Engineer: The target is a bacterial SCP2 domain-containing protein: METHMSDINECLKAANDFKDKMNDNLKVRKLLKRWNPLIHFDTRDSDIKLSFGMSGGMAVSVESGHVGNAELTVTFPTAKDLVDMFYGKLDPTPMYLSGDILVKGHQADVIKLDAITMIIWPEK

The starting binder is this nanobody, with both chains numbered sequentially: QVQLQESGGGLVQAGGSLRLSCAASGNLDGVLYTGWYRQAPGKEREFVAGITLRATFYADSVKGRFTISRDNAKNTVYLQMNSLKPEDTAVYYCAALDLEEDTWYWGQGTQVTVSS

Computed backbone of the complex, before any changes:
């Protein structure tokens, strides 16, 4: 059974699927045109780290590891939770408010991330 | 710009109910989150309840007693507050985040006082 390396590959696949889906959406581009973060994602239960770069309401990079300097870091309890967020099965705002997701950054940034999930997966 | 107008606060006995309203006006195109917050005397403002396009969610202290809802035709978000306790006494604020402007908008607040 492959546990840890399989988890990083699943997270990278989910992040790239999220990138492709959001980049195909004009509403995301319009609403988030002024939001240009580098986002560091990681997990508490494993050594998963990835970097998600955005510019002009578009995702422009997905990379393994914490690259560059990010003002926004979002830490999920598990790799499954991170994958579920990218596929719209988990809403990050409620988890942040409960303390299950840890955020270095602003509440508004979590809400913006949640908005992308809501727009690209409207029925989940 | 977004304007928020709260109403429905007042004095109520413990065990009673109140319904707060937050009427929103202006350009709401970028507003995908509305929340209720409260500030009791001598305390920091705290989250009470929130609503997005897909979900409602609550602070642990109010779960099962408070219900947030939205009437999109009226651009109004409600907070139904049941089984009120003296600990719920606070000024209640509604807030909306305009994603496009990256700006929070707040109402003026409405006082809720629960007597024992």
């Amino acid at each position: 059974m492959e546990t840890h390396m399989s988890d990083i590959n699943e997270c990278l696949k989910a992040a790239n699927d999220f990138k492709d889906k959001m980049n195909d959406n004009l509403k995301v581009r319009k609403l988030l045109k002024r939001w240009n973060p580098l986002i560091h994602f990681d997990t508490r239960d494993s050594d998963i780290k990835l970097s998600f770069g955005m510019s002009g309401g578009m995702a422009v990079s997905v990379e393994s590891g914490h690259v560059g300097n990010a003002e926004l870091t979002v830490t999920f309890p598990t790799a499954k939770d991170l994958v579920d967020m990218f596929y719209g099965k988990l809403d990050p705002t409620p988890m942040y408010l409960s303390g299950d997701i840890l955020v270095k950054g602003h509440q508004a940034d979590v809400i913006k991330l949640d908005a992308i999930t809501m727009i690209i997966w409207p029925e989940k | 710009q977004v304007q928020l107008q709260e109403s429905g606060g007042g004095l109520v006995q413990a065990g009673g109910s109140l319904r707060l309203s937050c009427a929103a006006s202006g350009n709401l195109d970028g507003v995908l989150y509305t929340g209720w917050y409260r500030q009791a005397p001598g305390k920091e403002r705290e989250f009470v309840a929130g609503i997005t396009l897909r979900a409602t969610f609550y602070a642990d202290s109010v779960k099962g007693r408070f219900t947030i809802s939205r009437d999109n035709a009226k651009n109004t978000v409600y907070l139904q507050m049941n089984s009120l306790k003296p600990e719920d006494t606070a000024v209640y604020y509604c807030a909306a985040l305009d994603l496009e402007e990256d700006t929070w908008y707040w109402g003026q607040g409405t006082q809720v006082t629960v007597s024992s």

Analyst: All structures and outcomes here are predictions, with no experimental measurements behind them.

Engineer: True or false: compared with the starting design, F57Y/E100F/W104F changes binding very little.

Analyst: False; predicted binding deteriorates sharply. In CDR2, Tyr57 hydrogen-bonds to target Asp91 but leaves target Leu97. In CDR3, Phe100 trades a salt bridge with target Lys33 for contact with Lys30 and Leu31, while Phe104 shifts from target Ile111 to Ala108. No single substitution can be blamed.

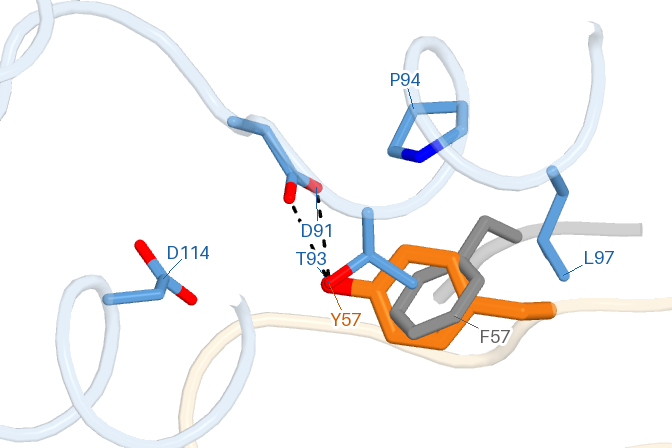
F57Y is shown with the old side chain gray, the new one orange and target residues, including Asp91 and Leu97, blue. Here and below, any dashes link polar atoms that lie close in one sampled model; the discussion ignores those that don't recur across predictions.

Engineer: Does R54V strengthen the starting design's binding?

Analyst: No, predicted binding gets much weaker. Arg54 in CDR2 forms a salt bridge with target Asp91, hydrogen-bonds to Thr117 and the Trp121 backbone, and lies against Metals118's side chain. Short, nonpolar valine cannot supply those polar contacts, which may explain why the variant has no reliable bound structure.

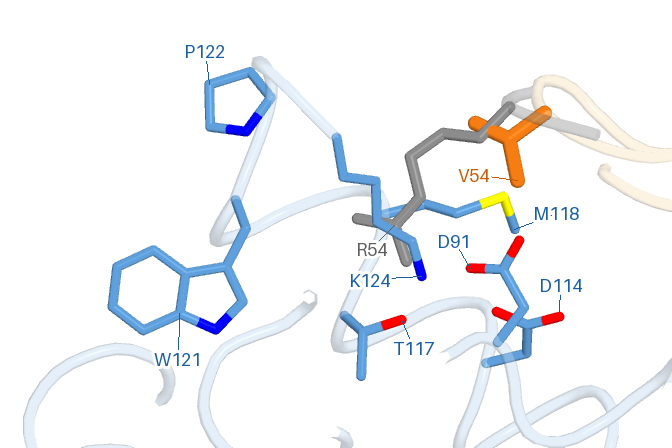
R54V is shown with target Asp91, Thr117, Met118 and Trp121.

Engineer: Is the L99W variant predicted to be the better binder?

Analyst: No, predicted far worse. Leu99 in CDR3 rests against target Lys112, and with tryptophan there the binder cannot be placed with confidence. The large ring may not fit.

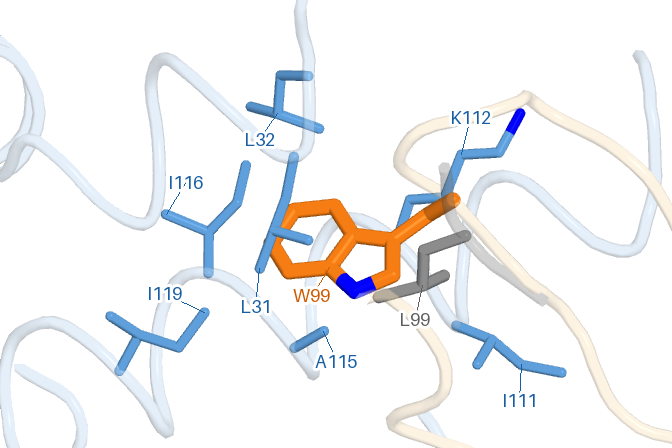
L99W is shown with target Leu31, Ile111, Lys112 and Ala115.

Engineer: How would L53M change the interaction?

Analyst: It would be expected to weaken it. Leu53 in CDR2 sits against target Met118, which methionine only grazes. Branched leucine may fit that surface better than a flexible chain.

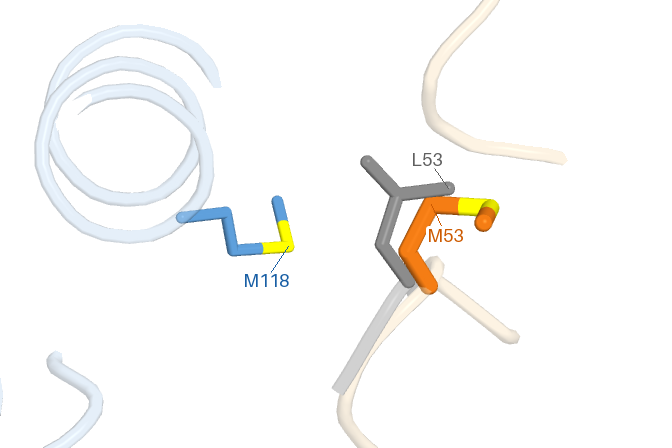
L53M is shown with target Met118.

Engineer: What is the expected effect of F57L on binding?

Analyst: It is expected to diminish binding. Leucine keeps the ring's contacts with target Thr93, Pro94 and Leu97, though perhaps covering them less fully. Binder Arg54 also loses a hydrogen bond to target Thr117.

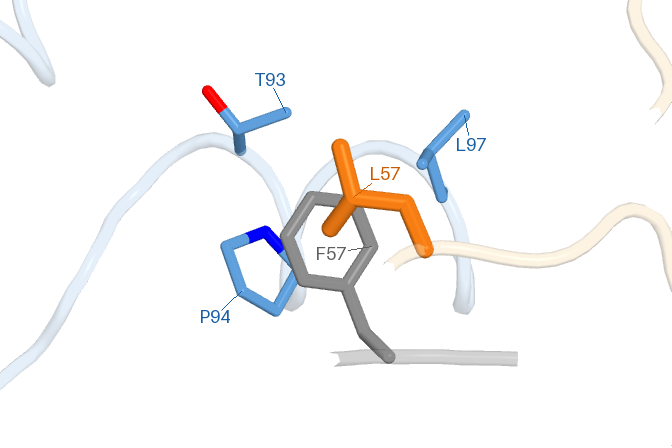
F57L is shown with target Thr93, Pro94 and Leu97.

Engineer: True or false: L32F changes the starting design's binding very little.

Analyst: False; predicted binding improves. Binder Leu32, in CDR1, touches target Ala115 and Ile119. Phenylalanine keeps both and adds Leu31 and Met118, apparently filling this hydrophobic patch better. This becomes the best design so far.

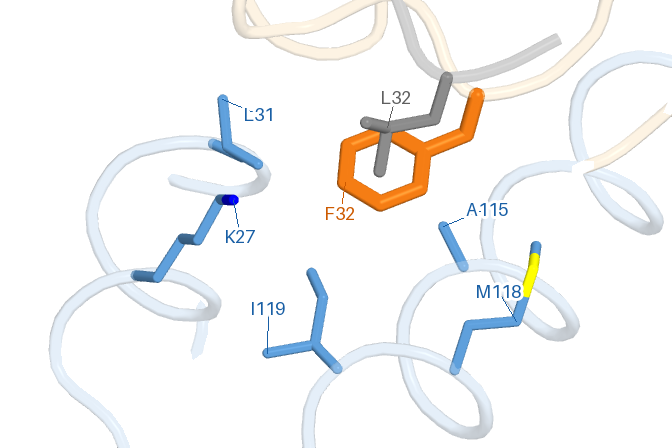
L32F is shown with target Leu31, Ala115, Met118 and Ile119.

Engineer: Does adding E100R to that design strengthen binding?

Analyst: No, predicted binding gets weaker. Binder Glu100 here pairs with target Lys30. Arginine still touches target Leu31 but loses the salt bridge, and its positive charge probably suits the nearby lysines poorly.

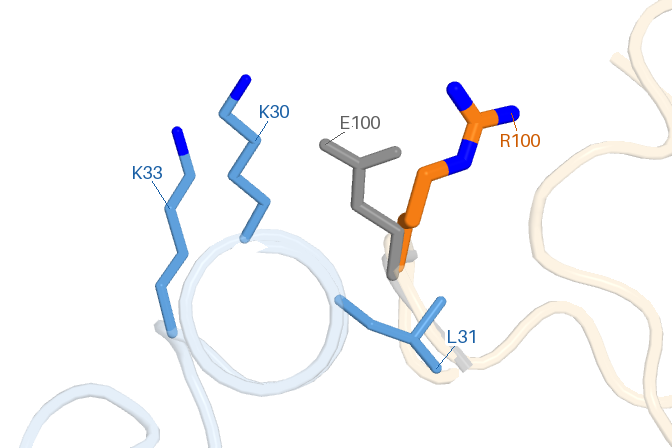
E100R is shown with target Lys30, Leu31 and Lys33.

Engineer: Is the L97F variant predicted to be the better binder?

Analyst: Yes, predicted better. At this CDR3 position, phenylalanine retains leucine's contacts with target Ala108 and Ile111 and also reaches Lys112, while binder Leu99 gains target Ala115. Fuller coverage of this helix is the likely benefit. The best design so far now carries L32F/L97F.

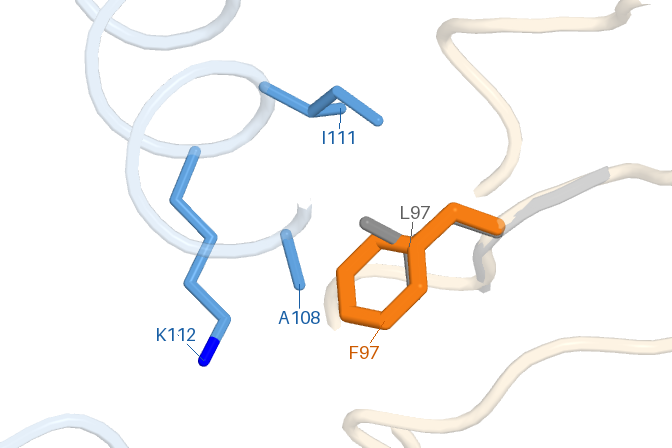
L97F is shown with target Ala108, Ile111 and Lys112.

Engineer: How would T52H/F97Q/L99W change the interaction?

Analyst: It would be expected to weaken it greatly. Beforehand, Thr52 in CDR2 touches target Met118, and binder Phe97 and Leu99 cover target Ile111 and Lys112. Afterwards, no dependable complex emerges. Trp99 is a suspect, given its earlier result alone, but the others may contribute.

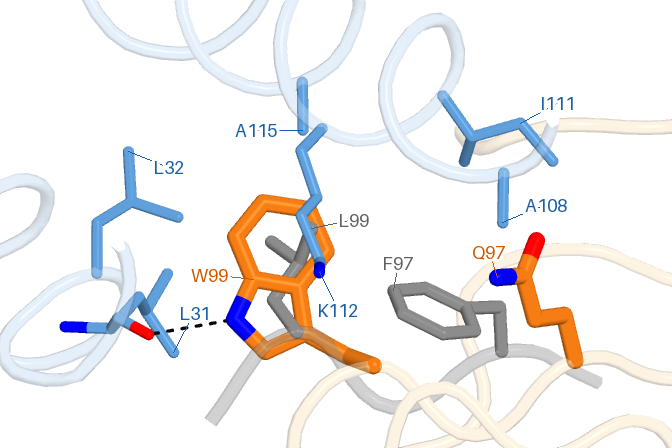
F97Q/L99W is shown with target Leu31, Ala108, Ile111 and Lys112.

Engineer: What is the expected effect of F32L/Y33W/T52I?

Analyst: It is expected to diminish binding. Binder Leu32 keeps only target Leu31 among the ring's partners. Trp33 in CDR1 preserves contact with target Thr93 and Ile111, and Ile52 adds target Ala115. Binder Arg54 loses its salt bridge to target Asp91, so there are several possible causes.

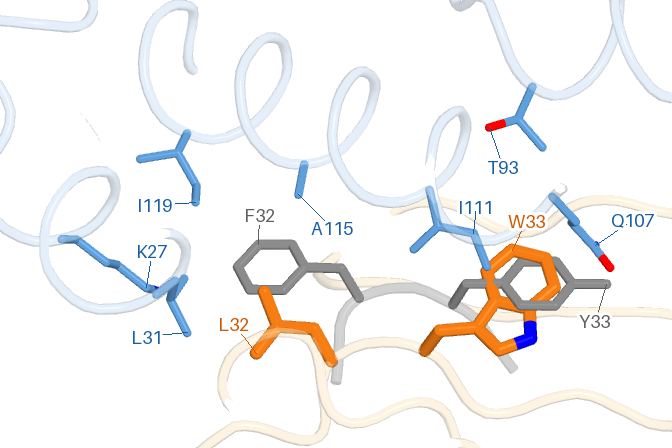
F32L/Y33W is shown with target Leu31, Thr93, Ile111 and Ala115.

Engineer: True or false: compared with the best design so far, G30S/L53P/F57Y changes binding very little.

Analyst: True, as modelled. Ser30 in CDR1 only brushes target Leu31, as glycine does, Pro53 maintains contact with target Met118, and Tyr57 adds a hydrogen bond to target Asp91. The effects may be small or may cancel. These substitutions are not carried forward.

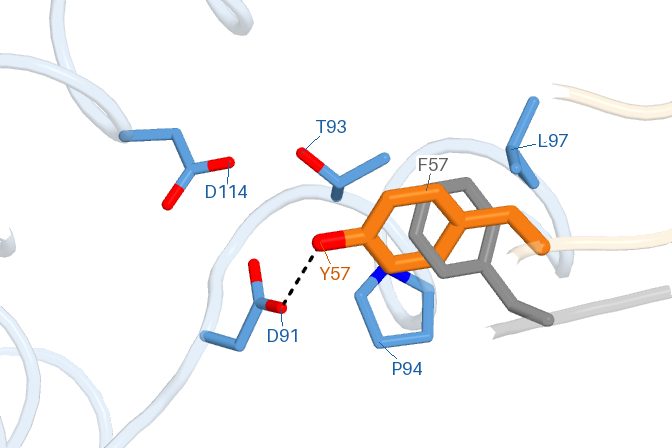
F57Y is shown with target Asp91, Thr93, Pro94 and Leu97.

Engineer: Does F32G strengthen binding?

Analyst: No, predicted binding gets much weaker. The ring's contacts with target Leu31, Ala115, Met118 and Ile119 disappear, and glycine makes no lasting replacement. That presumably leaves the hydrophobic patch uncovered.

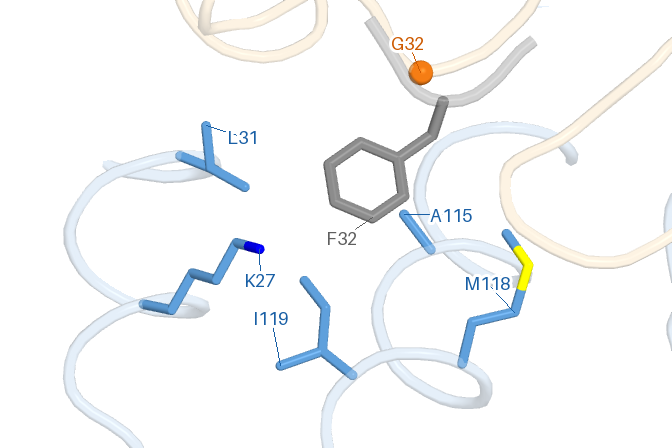
F32G is shown with target Leu31, Ala115, Met118 and Ile119.

Engineer: Is the variant with F57Y alone predicted to be the better binder?

Analyst: No, predicted worse. Tyrosine lies on target Thr93, Pro94 and Leu97 as phenylalanine does, here without a hydrogen bond to Asp91. Binder Leu99 loses target Lys112, but the contacts offer no clear explanation.

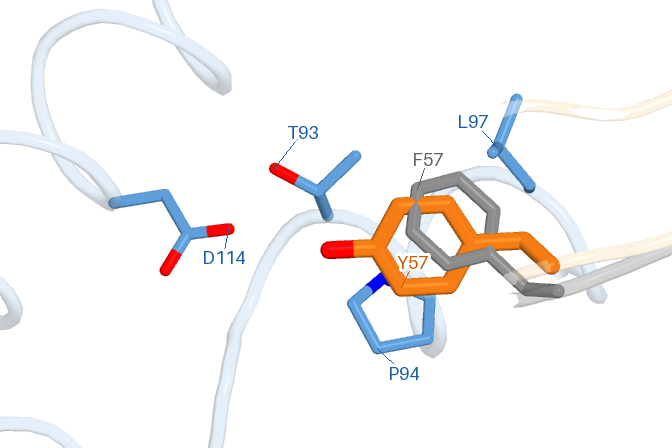
F57Y is shown with target Thr93, Pro94, Leu97 and Asp114.

Engineer: How would R54E/L99S/D102L change the interaction?

Analyst: It would be expected to weaken it severely, leaving no trustworthy bound arrangement. Glutamate puts negative charge where binder Arg54 pairs with target Asp91 and Asp114. Serine removes binder Leu99's hydrophobic bulk, and leucine cannot replace the salt bridge from CDR3's Asp102 to target Lys112. Any of these could matter.

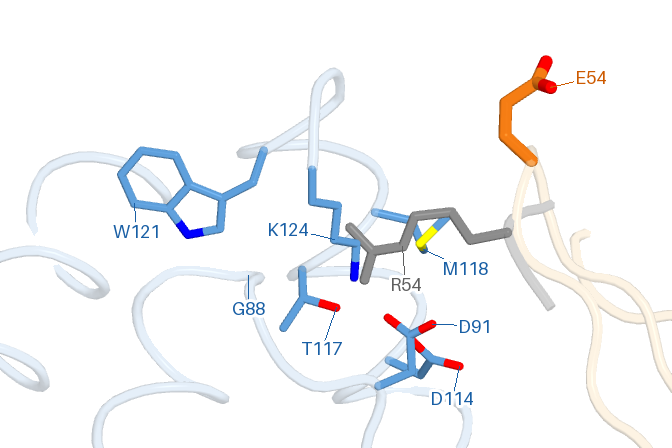
R54E is shown with target Asp91, Asp114, Thr117 and Met118.

Engineer: What is the expected effect of Y33W alone?

Analyst: It is expected to diminish binding greatly. Tryptophan keeps target Thr93 and Ile111 and adds Leu97, while binder Phe32 loses target Met118. The larger ring may disturb its neighbour, though the contacts hardly explain so large a drop.

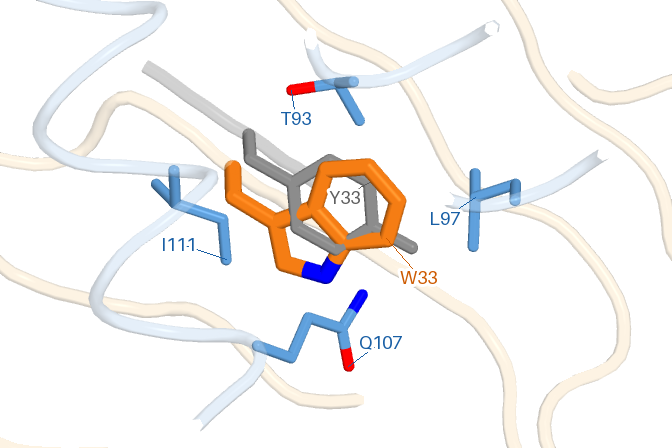
Y33W is shown with target Thr93, Leu97, Gln107 and Ile111.

Engineer: True or false: compared with the best design so far, F32Y/Y33W/F57Y changes binding very little.

Analyst: False; predicted binding improves, and all three are kept. Binder Tyr32 leaves target Leu31 and Ile119, retains Ala115 and Met118, reaches Ile111 and hydrogen-bonds to Asp114. Trp33 stays on target Thr93 and Ile111, and Tyr57 hydrogen-bonds to target Asp91. Y33W and F57Y are each unfavourable alone, so the substitutions may depend on one another, but no variant isolates F32Y.

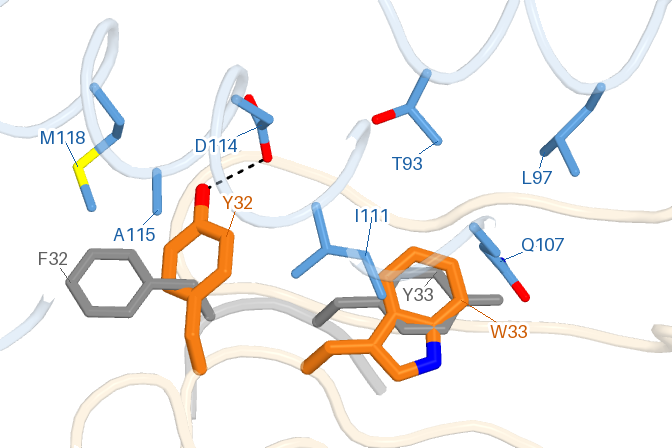
F32Y/Y33W is shown with target Thr93, Ile111, Asp114 and Met118.

Engineer: Which design is best overall?

Analyst: The one carrying L32Y/Y33W/F57Y/L97F relative to the start. It is predicted to bind far better, with a confidently modelled interface: QVQLQESGGGLVQAGGSLRLSCAASGNLDGVYWTGWYRQAPGKEREFVAGITLRATYYADSVKGRFTISRDNAKNTVYLQMNSLKPEDTAVYYCAAFDLEEDTWYWGQGTQVTVSS

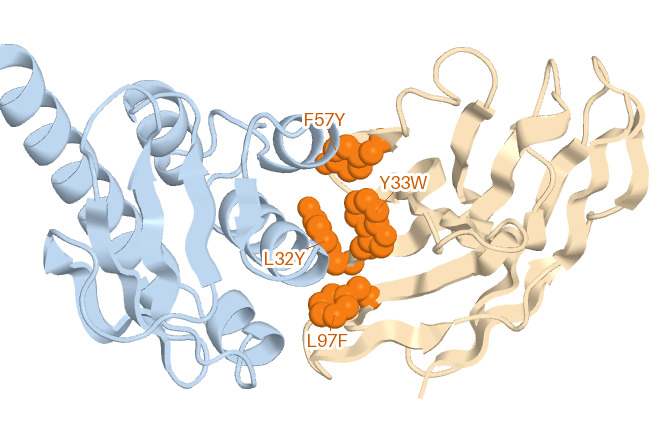
The final complex shows the target in pale blue, the binder in pale orange and the substituted side chains as orange spheres.

Engineer: What does this target want from a binder?

Analyst: The predictions favour aromatic side chains at binder positions 32 and 97, covering the target's helical surface from Ala108 to Met118, and another at 57 against target Thr93, Pro94 and Leu97. They favour leucine at binder positions 53 and 99, although Pro53 is tolerated in one combination. Complementary charges accompany this packing: binder Arg54 meets target Asp91 and Asp114, while binder Glu100, Glu101 and Asp102 meet target Lys30, Arg34 and Lys112. Of those charged positions, only 54 and 100 are varied alone.

The predictions argue against replacing binder Arg54, stripping the side chain from 32, or placing methionine at 53, tryptophan at 99 or arginine at 100. Binder Trp33 and Tyr57 are favoured only together with Tyr32, where both tyrosines hydrogen-bond to target aspartates, so those three are best treated as a set.